# A nanobody against a TraR/DksA family transcriptional regulator

The surface this nanobody covers is the end of a helix and the loops that follow it, on a TraR/DksA family transcriptional regulator from the Telluria group. It is mostly polar, with acidic and basic side chains set around a leucine and a stretch of accessible backbone.

Target sequence: MNGLETQQWETLQERLRQDYAGLLAQLADETLHTAALRRPLPHETQASPSDNASQRSFEAQQMEAAAHTLQQLQSVRHALTKFAEASYGLCESCGDHIGYSRLNARPDARLCIDCQTRAELHGRPQPA

Starting nanobody: EVQLVESGGGLVQAGGSLRLSCVASGIISSRPLMAWYRQPPGNERDWVATIRKDWTNYADSVKGRFTVSRDNAKNTLYLQMNSLEPEDTATYYCWDYLHEIWGQGTLVTVSS

Predicted starting complex, target first:
Amino acid sequence: MNGLETQQWETLQERLRQDYAGLLAQLADETLHTAALRRPLPHETQASPSDNASQRSFEAQQMEAAAHTLQQLQSVRHALTKFAEASYGLCESCGDHIGYSRLNARPDARLCIDCQTRAELHGRPQPA
Amino acid sequence: EVQLVESGGGLVQAGGSLRLSCVASGIISSRPLMAWYRQPPGNERDWVATIRKDWTNYADSVKGRFTVSRDNAKNTLYLQMNSLEPEDTATYYCWDYLHEIWGQGTLVTVSS
Repeated sequence: MNGLETQQWETLQERLRQDYAGLLAQLADETLHTAALRRPLPHETQASPSDNASQRSFEAQQMEAAAHTLQQLQSVRHALTKFAEASYGLCESCGDHIGYSRLNARPDARLCIDCQTRAELHGRPQPA
Repeated sequence: EVQLVESGGGLVQAGGSLRLSCVASGIISSRPLMAWYRQPPGNERDWVATIRKDWTNYADSVKGRFTVSRDNAKNTLYLQMNSLEPEDTATYYCWDYLHEIWGQGTLVTVSS
């Protein structure tokens, strides 16, 4: 299927399912940590402006980590939907086979190496 | 900017045929990966077919009845729908995988 042997297809799908489950657990942990850090402090604890800035900087780092995990989830989910559509392993730009070697290294790859290289040389952003 | 415009929908009796078109603008690749989806009333969007280079993959529910083709000179994707059934009633969308964009959709209604 799309330049992949049946075993390769099934193995990549299972790896992506495991990646997705792991990323879900990671996101849940990151959001629980963020919620715990945002528990109200007693008003008796007066924070200086520099203490408030440090707390907001830490919260921003935690939100950035969760945003990154969410972005990875979206990429893996996109790859998983293509298995049901029999389109997994096809380059989204040119329709050629991405190839097992590339997919084994990066199961959520969307472009063949030629199209990926062309996109990187032009600085073209990934499609949203 | 990449834009997709579907057309060709309408009302048809069961057993009939329709041909849908999707005109793409701003697509630079000569053979981009594209798909047809459909959304039945009150339901989620379902995959119908994906076209690549020389091959097309179809959902089991439409295999043998629907045919996807492409005219690269016109940047147009086609969906020929034969032996239509009431279950085929839906708004049909074309999809560009790389840019992750939809067209506006075209409504197909199949009456019994």

Residues are numbered sequentially along each chain, without an antibody numbering scheme. All structures and binding outcomes here are computed, and none has been tested by experiment.

At the start, the nanobody's CDR1 lies along the target's L90, E92 and S93, while CDR2 meets A86, L90, G95 and D96. CDR3 reaches the target's K82, E85, E92, S93 and R110, and framework residues Y37 and W47 also touch the target's E85. Each step mutates the nanobody and is compared with the best design so far.

Step 1. E100D shortens an acidic CDR3 side chain that rests against the target's R110 and forms a salt bridge with it. Following E100D, the binder is predicted to bind the target less tightly. No reliable pose emerges, so its contacts are unknown. Aspartate keeps the charge but is one methylene shorter, which suggests that reach matters here. E100 stays.

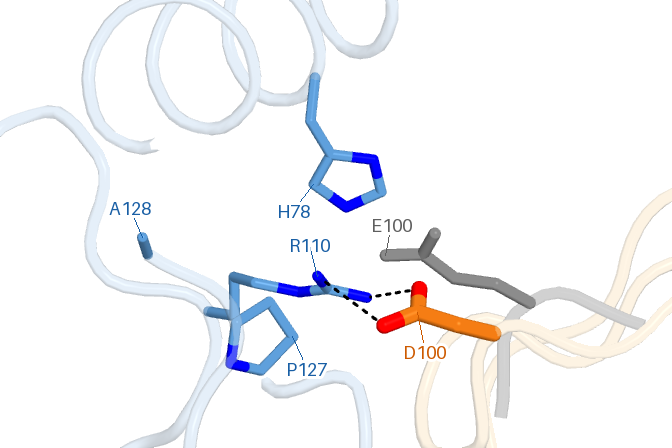
E100D near the target's H78 and R110, with the old side chain in gray, the new one in orange and target residues in blue. Dashes in these pictures mark polar contacts in a single prediction; the description keeps to bonds found in a majority of the models.

Step 2. Y97F removes the hydroxyl from a CDR3 tyrosine that lies against the target's K82 and E92, hydrogen bonds to E85, and uses its backbone to bond to R110. Relative to the best design so far, Y97F weakens the predicted association. The variant cannot be placed with confidence. Phenylalanine has nothing to donate to the target's E85, and leaving that carboxylate beside a nonpolar ring is the likely cost. Y97 stays.

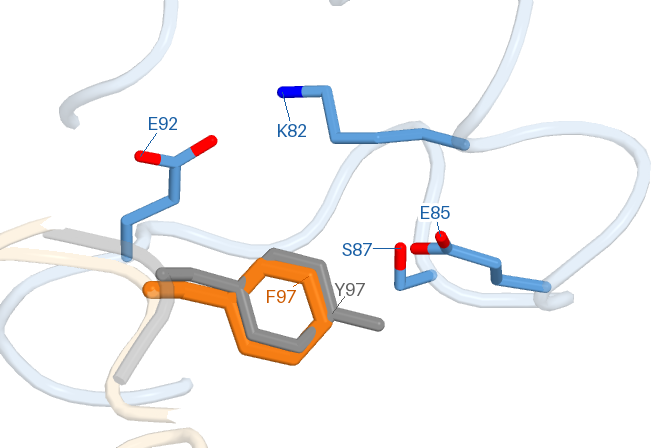
Y97F with the target's K82, E85, S87 and E92.

Step 3. Y97W puts a larger ring in place of the same tyrosine, the partner of the target's K82, E85 and E92. Following Y97W, the target is expected to be bound worse than by the best design so far, and the pose is again uncertain. Tryptophan can donate a hydrogen bond, but its NH sits on the side of a rigid ring and may not reach the target's E85. The mutation is dropped.

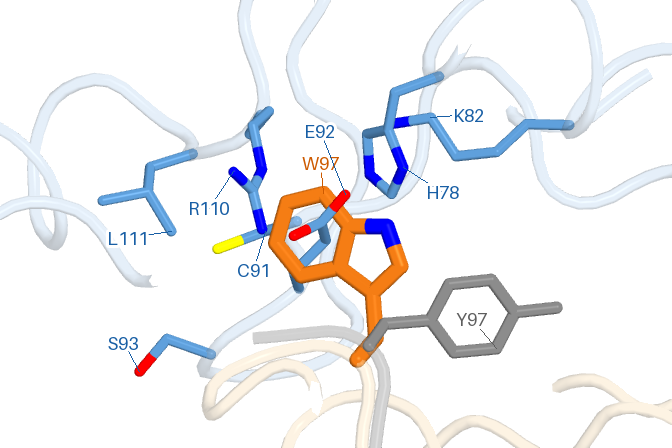
Y97W laid onto the earlier design's pose, near the target's H78, K82, E92 and R110.

Step 4. W55I replaces a CDR2 tryptophan that has no consistent contact with the target. With this mutation, the binder is predicted to bind more tightly. Isoleucine makes no consistent contact either. Elsewhere, the binder's R52 settles against the target's G95, and the binder's S29 loses a hydrogen bond to the target's S93. A small rearrangement of CDR2 is possible, but the contacts do not explain the gain. W55I is carried forward.

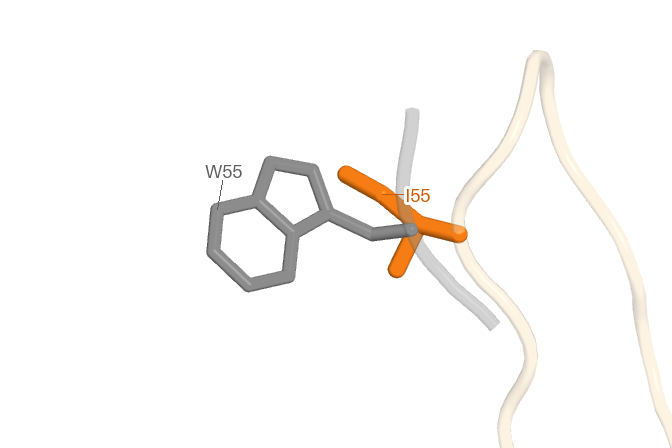
W55I, with no target residue close enough to be drawn.

Step 5. R52E reverses the charge of a CDR2 arginine that lies on the target's L90 and G95 and hydrogen bonds to the G95 backbone. Relative to the best design so far, R52E greatly weakens the modelled association, and no dependable pose is found. A carboxylate is probably unwelcome so near the target's acidic D96, the carbonyl of G95 and the nonpolar L90. R52 stays.

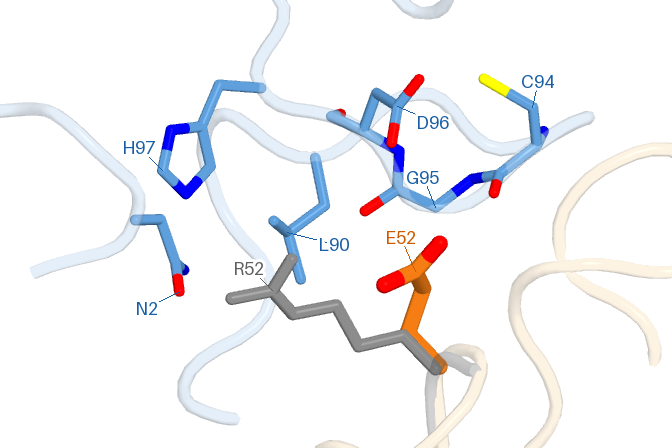
R52E laid onto the earlier design's pose, near the target's L90, G95, D96 and H97.

Step 6. L98Y enlarges a CDR3 leucine that touches the target's E92 and S93 and whose backbone bonds to R110. The target is predicted to be bound about as well as by the best design so far. Tyrosine still touches the target's E92 and S93 and now reaches L111, but the backbone bond to R110 is gone. There seems to be room for a ring, with the gain and loss perhaps cancelling. L98 is retained.

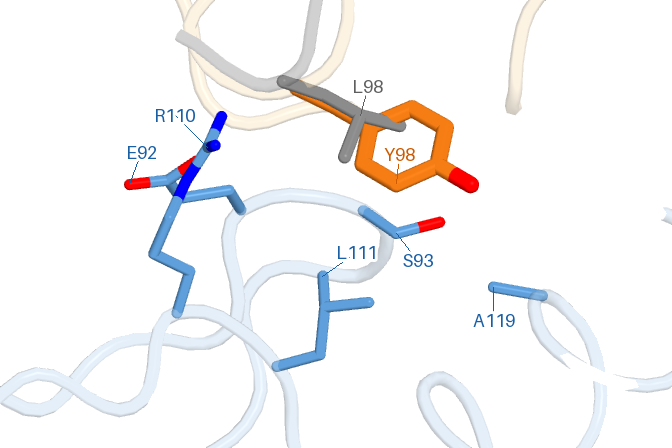
L98Y with the target's E92, S93, R110 and L111.

Step 7. L33H alters a CDR1 leucine that sits against the target's L90 and E92 and makes a backbone-to-backbone hydrogen bond with E92. Following L33H, the binder is expected to bind much less tightly. Its position on the target is unresolved. A flat, polar imidazole probably fits the target's L90 poorly, and a misfit here could also disturb the backbone pairing. L33 stays.

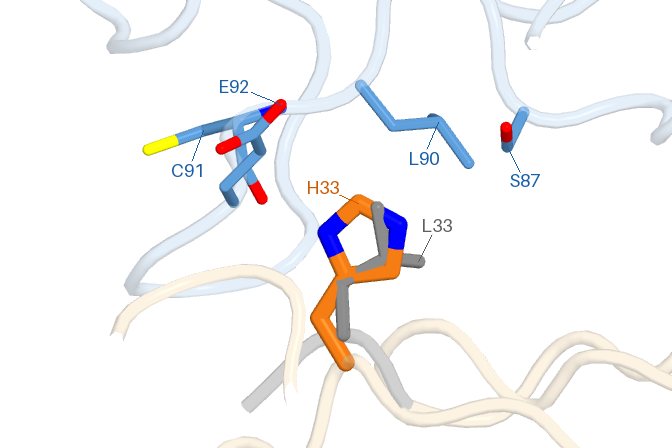
L33H laid onto the earlier design's pose, near the target's S87, L90, C91 and E92.

Step 8. R52Y puts an aromatic ring in place of the arginine that meets the target's L90 and G95. Relative to the best design so far, the predicted association is far weaker, with no trustworthy pose. Tyrosine is uncharged, so repulsion cannot be the only way to upset this position. Arginine can bend along the target's loop, whereas a stiff ring may crowd it. The mutation is dropped.

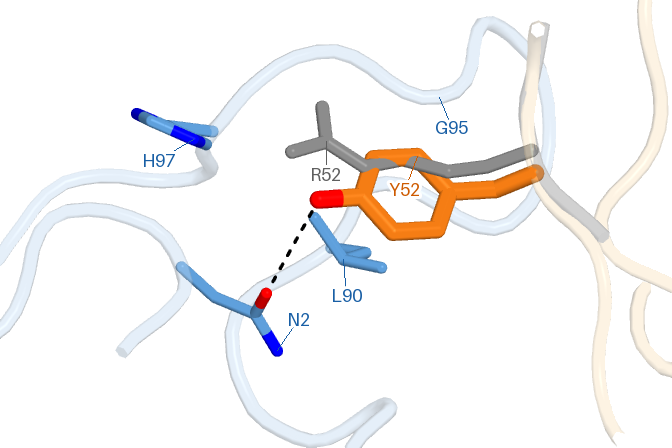
R52Y with the target's N2, L90, G95 and H97.

Step 9. Y97L exchanges the tyrosine that bonds to the target's E85, and lies on K82 and E92, for a shorter aliphatic residue. Following Y97L, the target is predicted to be bound far worse than by the best design so far. No convincing complex is obtained. Like phenylalanine, leucine offers no polar group to these charged neighbours, and it probably fills less of the space between them. Y97 stays.

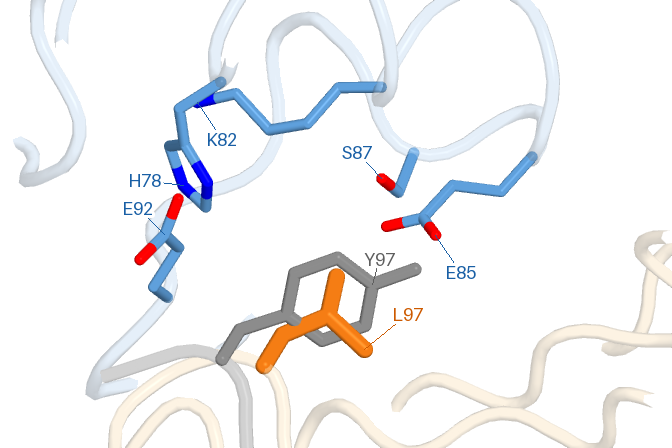
Y97L with the target's H78, K82, E85 and E92.

Step 10. E100D returns, now in the design carrying W55I, where the glutamate still lies against the target's R110 and pairs with its charge. The binder is predicted to bind less tightly. This time contacts can be read: aspartate keeps the salt bridge but no longer packs against R110, and the binder's L98 loses its backbone bond to the same arginine. Holding the charge pair with a shorter side chain may pull CDR3 out of position. E100 stays.

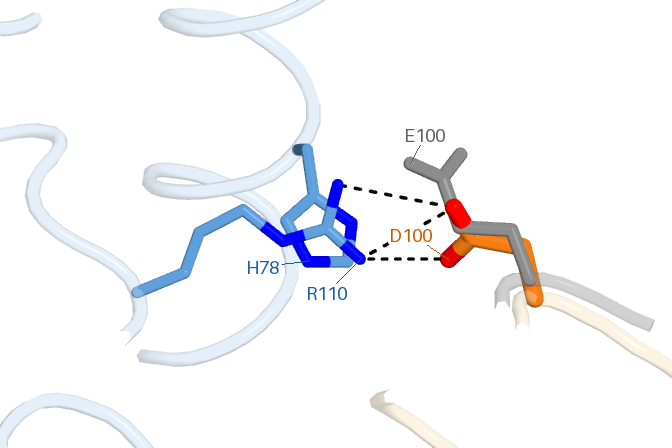
E100D with the target's H78 and R110.

Step 11. L98T places a small polar residue where leucine covers the target's E92 and S93 and bonds through its backbone to R110. Relative to the best design so far, L98T sharply weakens the computed association and leaves the pose in doubt. Since tyrosine is tolerated, threonine may simply be too short to cover this patch, or its branching near the backbone may reshape the loop. L98 stays.

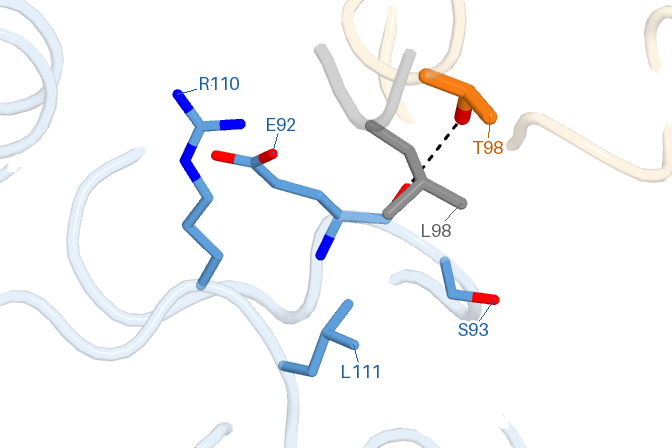
L98T with the target's E92, S93, R110 and L111.

Step 12. Y97R brings a long, positively charged side chain to the site where tyrosine meets the target's K82, E85 and E92 and bonds through its backbone to R110. The target is predicted to be bound far better than by the best design so far. Arginine forms a salt bridge with the target's E85, hydrogen bonds to T81 and the backbone of H78, and lies against H78, K82 and E92. Its own backbone bond to R110 is lost, as is the packing of the binder's E100 on that residue. In return, the binder's L33 reaches the target's S87, A35 touches E85, and W47 bonds to the E85 backbone. The pattern at position 97 suggests a need for a donor at the end of a long side chain, and arginine adds both extra donors and a complementary charge. Y97R is carried forward.

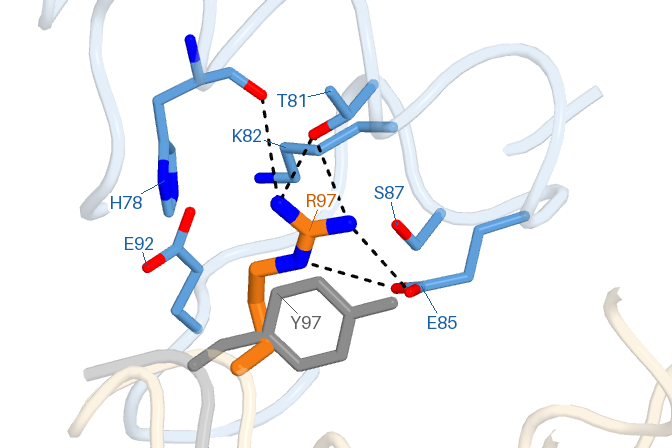
Y97R with the target's H78, T81, K82, E85 and E92.

Step 13. L33Y enlarges the CDR1 leucine, which now nestles against the target's S87, L90 and E92. Following L33Y, the binder is predicted to bind much less tightly, and it finds no well-defined pose. With neighbours on several sides, this position probably lacks room for a tyrosine ring. L33 stays.

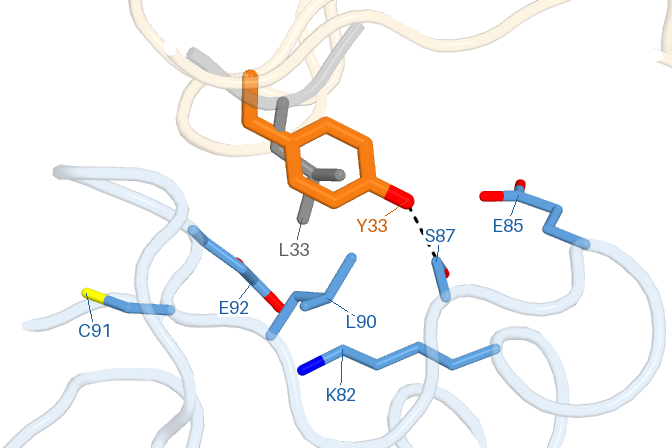
L33Y with the target's E85, S87, L90 and E92.

Step 14. L33K substitutes a flexible, positive side chain for that leucine, beside the target's S87, L90 and E92. Relative to the best design so far, L33K greatly weakens the predicted association. No reliable structure results. Although the target's E85 and E92 are nearby, lysine would probably bury its charge where a compact nonpolar group fits best. The mutation is dropped.

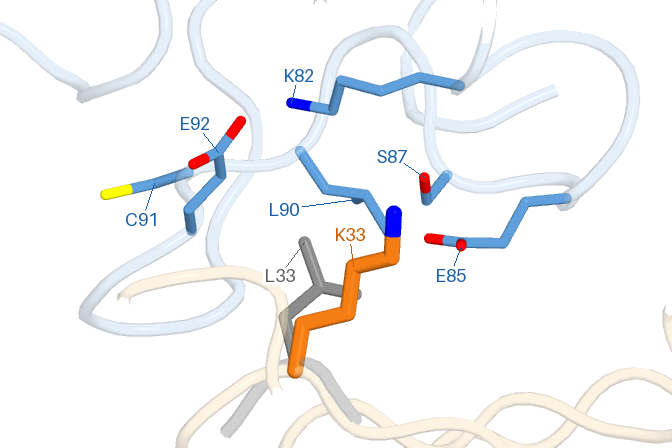
L33K laid onto the earlier design's pose, near the target's E85, S87, L90 and E92.

Step 15. E100Q removes the charge from the CDR3 glutamate, which now lies against the target's H78 while keeping its salt bridge to R110. The target is expected to be bound about as well as by the best design so far. Glutamine gives up the salt bridge but still touches H78 and hydrogen bonds to it, and the binder's W47 gains contact with the target's A84. With R97 present, a polar side chain of this length appears sufficient even without a charge. E100 is retained.

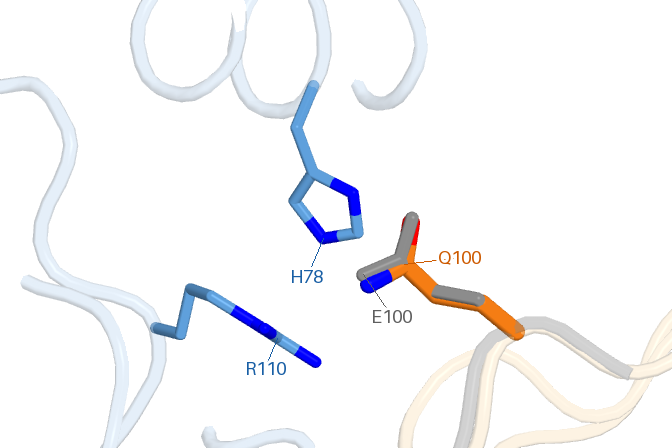
E100Q with the target's H78 and R110.

Step 16. R52G removes the whole side chain of the CDR2 arginine, which rests on the target's L90 and G95. Following R52G, the binder is predicted to bind more tightly. Glycine only grazes the target's G95, but the binder's K53 gains a backbone-to-backbone hydrogen bond with it. The binder's T50 also reaches the target's S87, and L33 reaches C91. Less bulk and a more flexible backbone probably let CDR2 draw closer, which fits the poor results with glutamate and tyrosine, although those were tried before Y97R. R52G is carried forward.

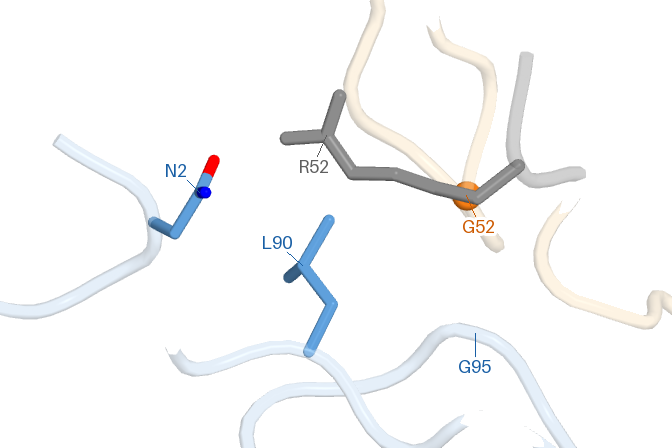
R52G with the target's N2, L90 and G95.

The best design overall carries R52G/W55I/Y97R. It is predicted to bind far better than the starting nanobody, and its interface is modelled with confidence.

Final nanobody: EVQLVESGGGLVQAGGSLRLSCVASGIISSRPLMAWYRQPPGNERDWVATIGKDITNYADSVKGRFTVSRDNAKNTLYLQMNSLEPEDTATYYCWDRLHEIWGQGTLVTVSS

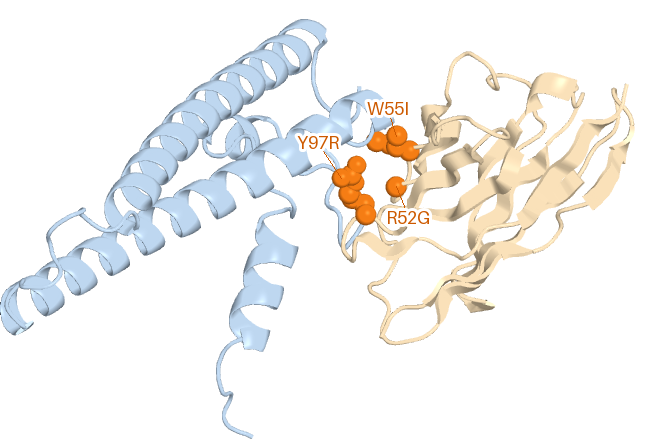
The final complex, with the target in pale blue, the binder in pale orange and the side chains that differ from the start as orange spheres.

Against this target, the predictions favor a binder that surrounds E85 with hydrogen bond donors. Arginine at binder position 97 does so best, pairing with that glutamate while reaching the target's H78 and T81, with support from the binder's Y37, W47, T50 and W95. Phenylalanine, leucine and tryptophan are disfavored at 97.

Along the target's loop from S87 to D96, the predictions favor a close fit and backbone pairing. Binder position 33 suits a compact hydrophobic leucine, and histidine, tyrosine and lysine all fare much worse. Position 52 does best as glycine, with the neighbouring K53 engaging the target's G95 and D96, while an acid or an aromatic ring at 52 is disfavored. Isoleucine is preferred to tryptophan at 55 and touches the target's H97 in the final model, though the reason for its advantage is unclear.

Near the target's R110, side-chain reach appears to count. The predictions accept leucine or tyrosine at binder position 98 and glutamate or glutamine at 100, and they disfavor the shorter threonine at 98 and aspartate at 100.